Designing a minibinder for a YhgA-like protein

The target is a putative transposase, a YhgA-like domain-containing protein from Erysipelotrichaceae. The binding site spans helices, strands and loops, mixing nonpolar and charged surfaces.

Target sequence, possibly a single domain: MNQEYLEFVKALRPIDDIFMKVIFNDQHCIELLFNIIFEEDISITEWHIQDEYRNLHGRTVIMDIVASTENGNIIDVEMERSLKNASPLRARFHASILDSSLSYVNEKWEKLPEIYVIFICEKDVLETNRLKNHIQRHGEDGEAFKDKVHIIYMNATKEDETPLGKLMHDLRCENHEDMYDEVLKERVRYFKQKEGGKKIMCDMMEK

Starting binder, 74 residues: NSEDTKMKILKFMMANSSFKQGAYDILGSDLTDEDIEKYKDMFVEYVKENHPDIDLDDDDALEDALEEFLEENK

Initially, binder helix 1 lies against target F8 and I18, helix 2 meets the strand carrying target T60 and I62, and helix 4 faces target R81 and K84. Residues belong to the binder unless marked as the target's. All structures and binding effects here are computed, not measured in a laboratory. Each variant is built on, and compared with, the best design so far, called the working design.

1. What does S17G/E37D/E67K do? Predicted affinity hardly changes, and the start remains the working design. Position 17 only grazes the target before and after. Positions 37 and 67 lose their salt bridges to target K207 and K84, respectively, suggesting that these charge pairs contribute little.

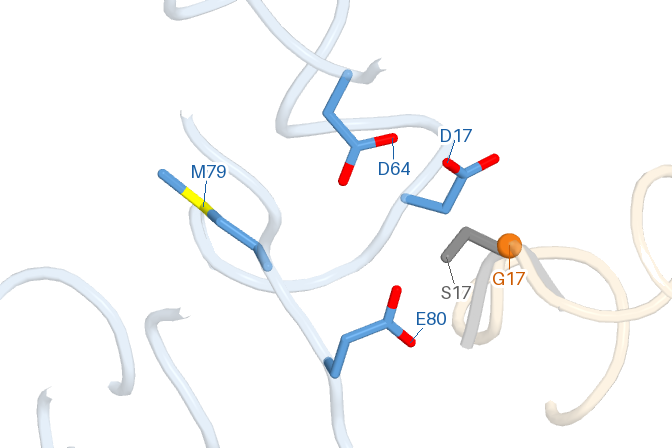
S17G, with the old side chain gray, the new residue orange, and target D17, D64, M79 and E80 blue. In every panel, a dashed line is a polar contact in that particular model; the description keeps to bonds found in a majority of the models.

2. How does Y24V/S29T/E37N fare? Predicted affinity decreases. On helix 2, valine still touches target T60 but lacks tyrosine's reach to target I62 and its hydrogen bond to target E52. Loop residue 29 loses its hydrogen bonds to target G58 and T60. These losses probably matter more than the E37 salt bridge, whose removal is tolerated in variant 1.

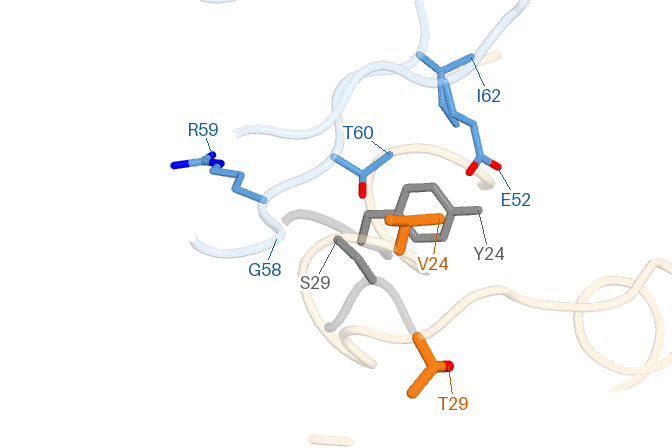
Y24V/S29T beside target E52, G58, R59, T60 and I62.

3. What follows from D25E/E63Q? The result is a decrease in predicted affinity. E25 keeps the salt bridge to target R59, while Q63 on helix 4 stays against target K84 but loses the hydrogen bond to target N85. Removing an acid near a basic patch may be costly, though neither replacement is tested alone.

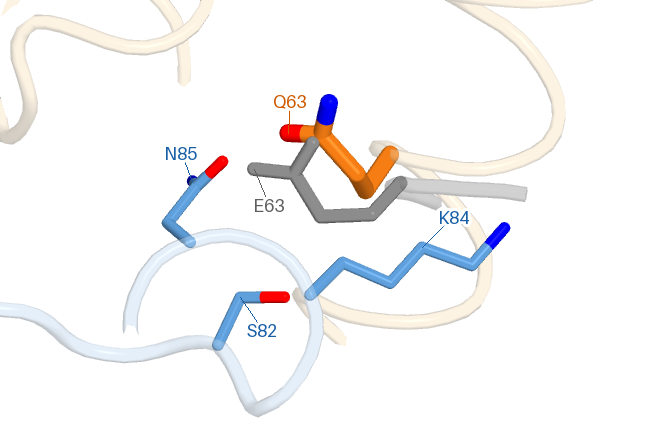
E63Q near target S82, K84 and N85.

4. What happens with K11I/Q21L/E63Q? Predicted affinity decreases sharply, and no reliable bound arrangement emerges. In the working design, K11 touches target F8 and Q21 hydrogen-bonds to the backbone of target T60 and I62. Leucine's side chain cannot make those bonds, which is one plausible cause.

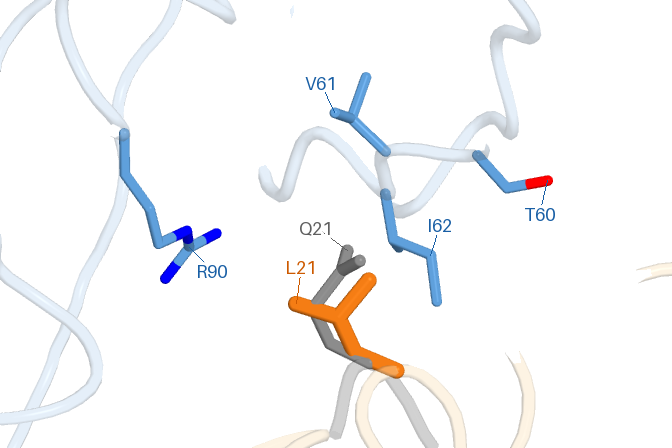
Q21L with target T60, V61, I62 and R90.

5. How does F12Y/D57N/D59Y compare? Predicted affinity increases, and this becomes the working design. The binder shifts, and Y12 on helix 1 nestles among target F8, I18, M204 and M205, whereas F12 has no lasting contact. N57 brushes target F8, and Y59 trades a salt bridge with target R81 for contact with target D16 and R81. S2 and T5 gain hydrogen bonds to target E4 and N2, respectively. Covering the nonpolar patch with a ring plausibly helps, but the credit belongs to the whole set.

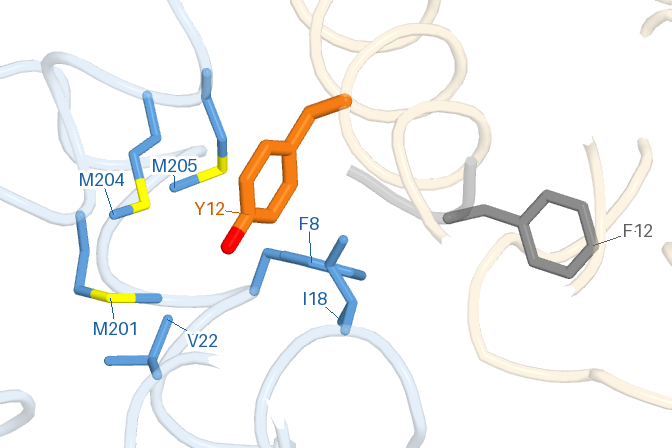
F12Y among target F8, I18, M204 and M205, with the old binder overlaid on the new pose.

6. What is the effect of I9D/S17T/E63I? Predicted affinity stays about level, so the variant is not kept. D9 loses contact with target Y5, T17 loses hydrogen bonds to target D17 and D64, and I63 exchanges a salt bridge with target R81 for contact with target K84. A new salt bridge from K8 to target E4 may partly compensate.

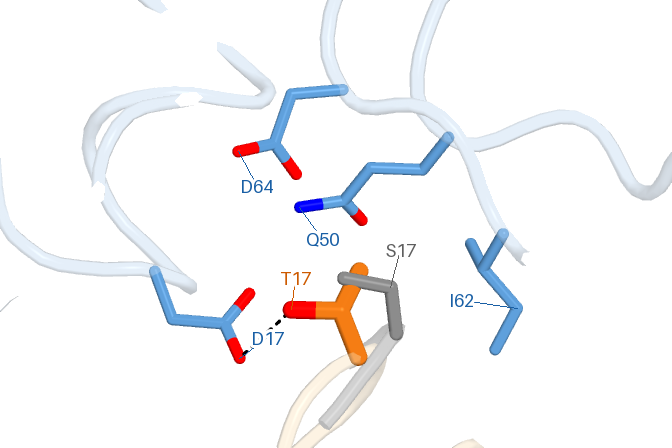
S17T beside target D17, Q50, I62 and D64.

7. Where does K20R/Q21M lead? It decreases predicted affinity. R20 preserves the salt bridge to target E52, but M21 rests against target V61 and I62 without glutamine's hydrogen bonds to the backbone. As in variant 4, this strand seems to prefer an amide, which can both donate and accept such bonds.

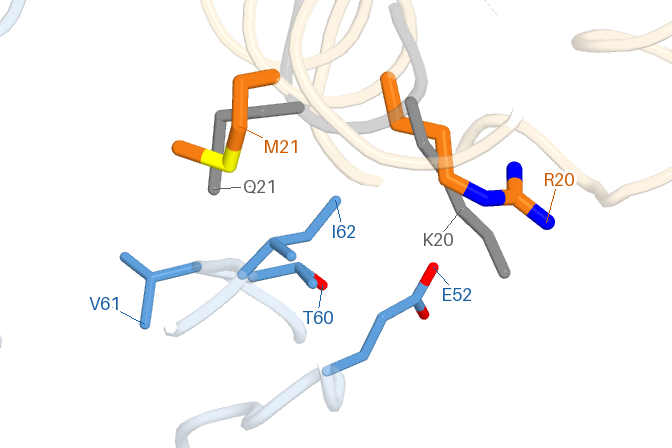
K20R/Q21M with target E52, T60, V61 and I62.

8. What comes of M13I/K20L? Predicted affinity increases, and both replacements join the working design. I13 touches target F8, as methionine does. L20 gives up the salt bridge to target E52 but stays against target I62, and N16 gains a hydrogen bond to target K21. Both new side chains are less flexible than the old ones, which may suit their nonpolar partners.

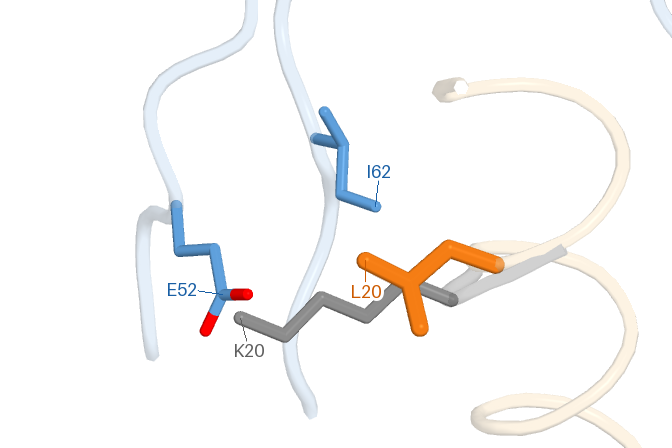
K20L next to target E52 and I62.

9. How does N16Y/Q21F turn out? Predicted affinity decreases. Y16, in the loop after helix 1, loses the hydrogen bond to target K21, although its backbone bonds to target Q50. F21 only skims the target, and S17 loses contacts with target D17, Q50 and I62. The missing bonds from Q21 to the strand are again a likely factor.

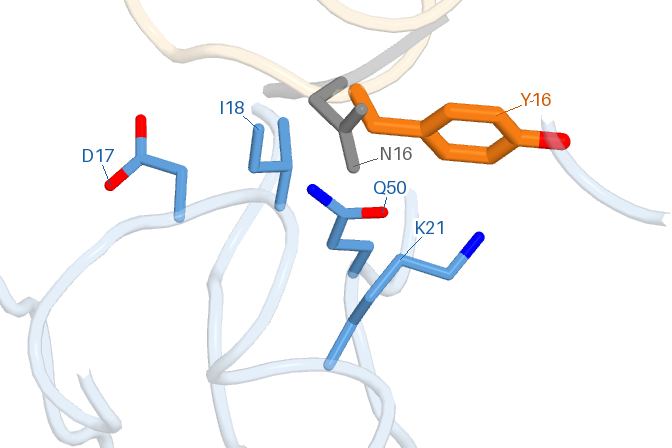
N16Y near target D17, I18, K21 and Q50.

10. What does A15R/F19L bring? There is little change in predicted affinity, and the working design stands. R15, at the end of helix 1, just reaches target M204 and K207, while position 19 still has no stable contact. The binder shifts, with S18 gaining hydrogen bonds to target E80 and N85 as S17 loses its bond to target D17, perhaps an even trade.

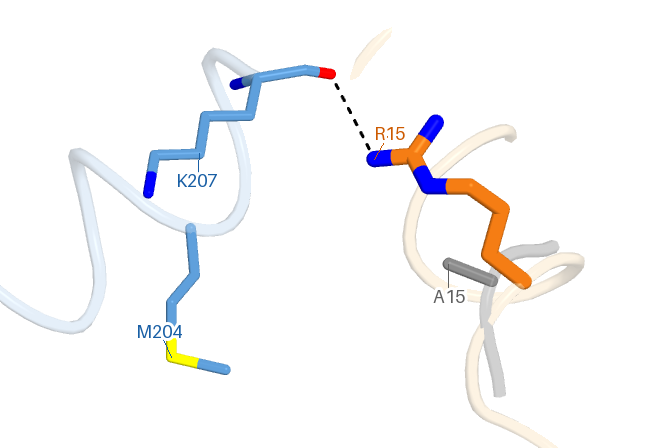
A15R with target M204 and K207.

11. What about T5V/Y24I/Y59D? A large decrease in predicted affinity follows, and the binder cannot be placed with confidence. The replacements remove the hydroxyls that bond T5 to target N2 and Y24 to target E52, plus the ring lying against target D16 and R81. Disturbing helices 1, 2 and 4 together may leave too little to anchor the binder.

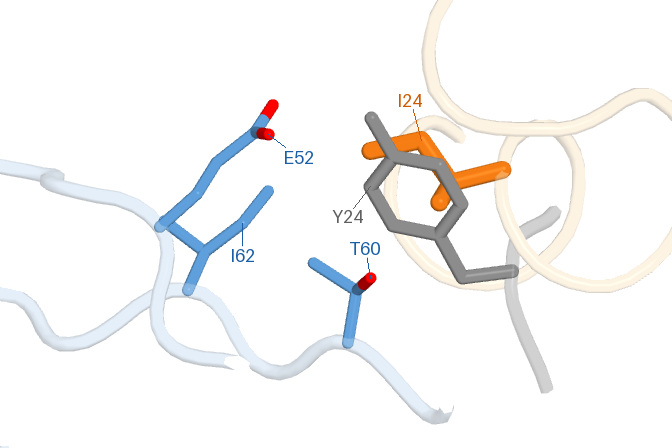
Y24I beside target E52, T60 and I62.

12. How does K8M/S29Y perform? Predicted affinity decreases. M8 keeps contact with target Y5 and E206 but cannot form lysine's salt bridge to the latter. Y29 gains hydrogen bonds to target R54 and R59 while losing serine's bond to the backbone of target T60. Either the lost charge or the bulkier loop could be responsible.

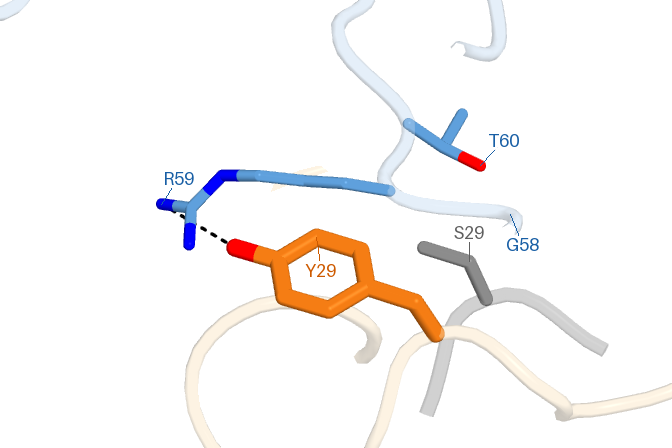
S29Y alongside target G58, R59 and T60.

13. What results from I9Q/E63Q? This pair decreases predicted affinity. Q63 retains glutamate's contacts, though not its charge. Q9 still touches target F8 but leaves target Y5, and S2 and T5 lose their hydrogen bonds to the target. Similar helix 1 losses are tolerated in variant 6, so the contacts alone do not explain the result.

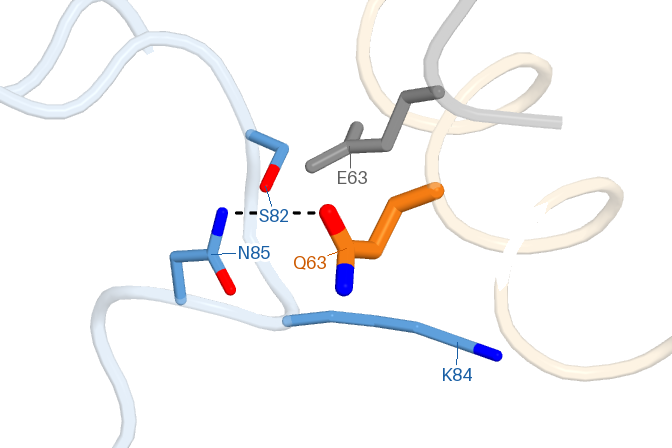
E63Q with target S82, K84 and N85.

14. What does N16S/K48R/L62I change? Predicted affinity is essentially the same, and nothing is carried forward. The smaller S16 touches target D17 but lets go of target I18 and K21, while new backbone hydrogen bonds from A15 and S17 may make up the difference. Positions 48 and 62 make no persistent target contact before or after.

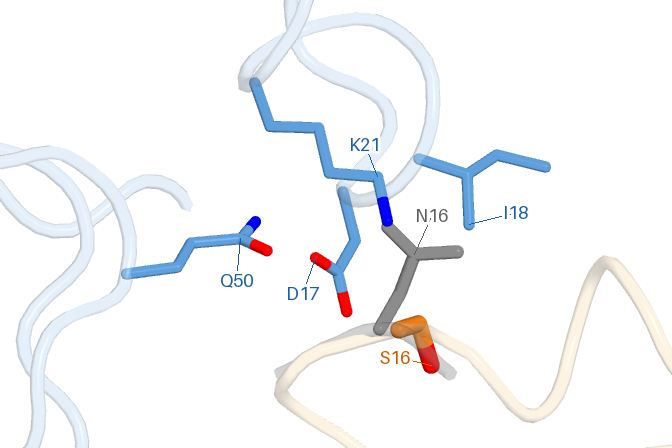
N16S among target D17, I18, K21 and Q50.

15. How does L20F/L56Y/N57H fare? Predicted affinity decreases. In the loop before helix 4, H57 adds a hydrogen bond to the backbone of target F8, and position 56 remains peripheral. However, F20 loses leucine's contact with target I62, and S17 no longer rests against target Q50 and I62. The ring may fit poorly here and unseat helix 2.

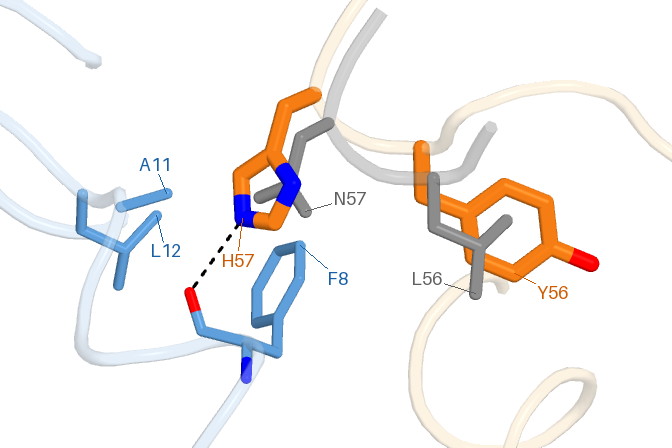
L56Y/N57H near target F8, A11 and L12.

16. What happens with T5D/E67K? Predicted affinity decreases greatly. D5 loses threonine's contacts with target N2, E4 and Y5, the binder shifts, and K8 parts from target Y5 and E206. K67 forfeits the salt bridge to target K84. Since E67K is tolerated in variant 1, repulsion between D5 and target E4 is a reasonable suspect.

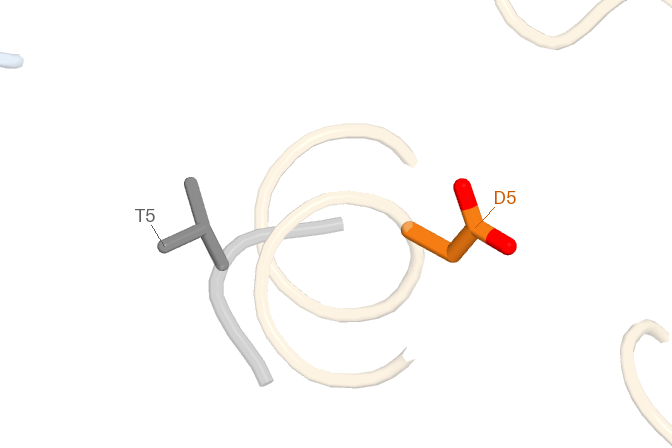
T5D, with the old binder overlaid on the new pose and no target residue near enough to draw.

17. What is the effect of A15R/N16S/E68K? Predicted affinity increases, making this the working design. Where alanine only grazes target K21, R15 bonds to it through its own backbone and also hydrogen-bonds to the backbone of target M204 and K207. S16 gains a hydrogen bond to target D17, and position 68 still lacks a steady partner. A15R and N16S bring no gain in their separate variants, so they may cooperate, though K68 could also contribute.

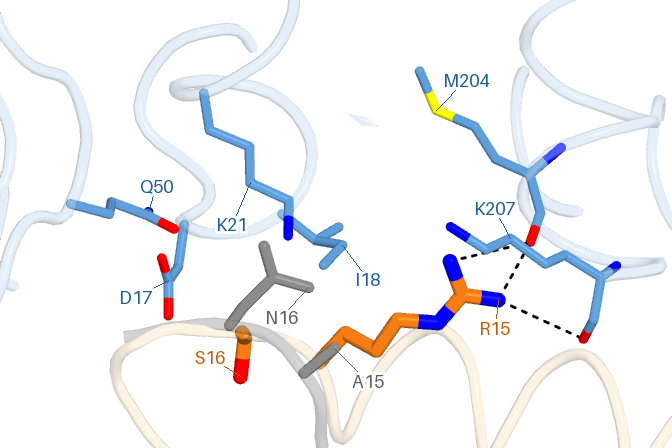
A15R/N16S with target D17, I18, K21, Q50, M204 and K207.

18. Where does D25E/L56P/N57P lead? Predicted affinity decreases steeply. Position 25 switches its salt bridge from target R90 to target R59, and the loop at 56 and 57 leaves target F8. The binder shifts, breaking the hydrogen bonds from S2 and T5 to the target. Adjacent prolines restrict the backbone and may distort the loop.

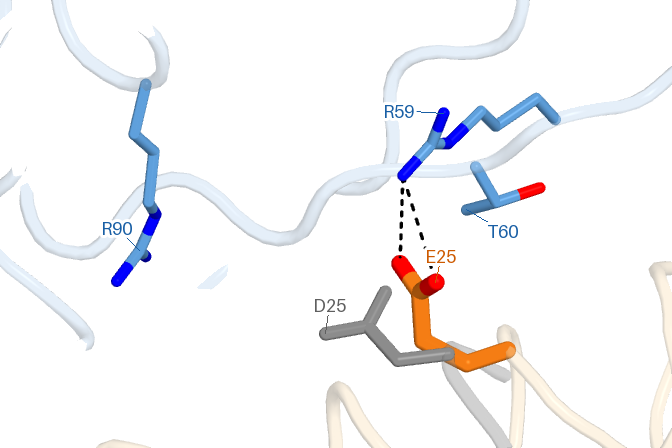
D25E near target R59, T60 and R90.

The best design is variant 17, which carries F12Y/M13I/A15R/N16S/K20L/D57N/D59Y/E68K. Its predicted affinity is far higher than the starting binder's, and its interface is modelled with confidence.

Final sequence: NSEDTKMKILKYIMRSSSFLQGAYDILGSDLTDEDIEKYKDMFVEYVKENHPDIDLNDYDALEDALEKFLEENK

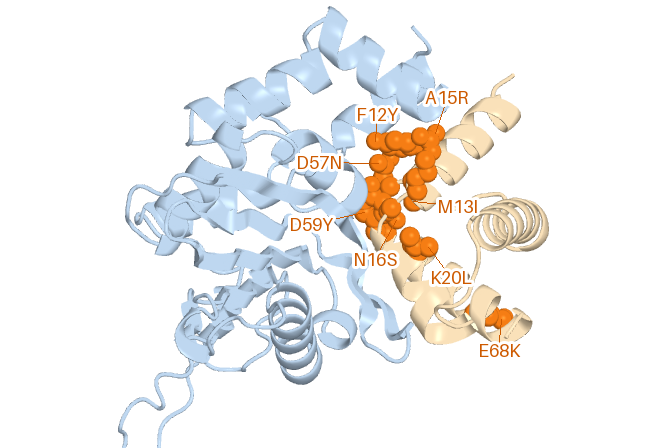
The final complex, with the target pale blue, the binder pale orange and side chains that differ from the start as orange spheres.

Because the replacements come in groups, preferences at single positions are inferences. On helix 1, the predictions favor tyrosine at 12 against target F8, I18, M204 and M205, flanked by nonpolar I9 and I13. They also favor small hydroxyl side chains at 2 and 5, lysine at 8 for target E206, and R15 together with S16.

Along the target's strands, the favored set is serine at 17, leucine at 20 against target I62, glutamine at 21 for the backbone of target T60 and I62, tyrosine at 24 for target E52, and serine at 29. Nearby, D25 pairs with target R90. On helix 4, Y59 and acids at 60, 63 and 67 face target R81 and K84, although the charges at 63 and 67 are sometimes dispensable.

The predictions disfavor variants with a nonpolar residue at 21, a smaller aliphatic one at 24, a larger one at 29, phenylalanine at 20, aspartate or valine at 5, glutamine at 63, or prolines at 56 and 57.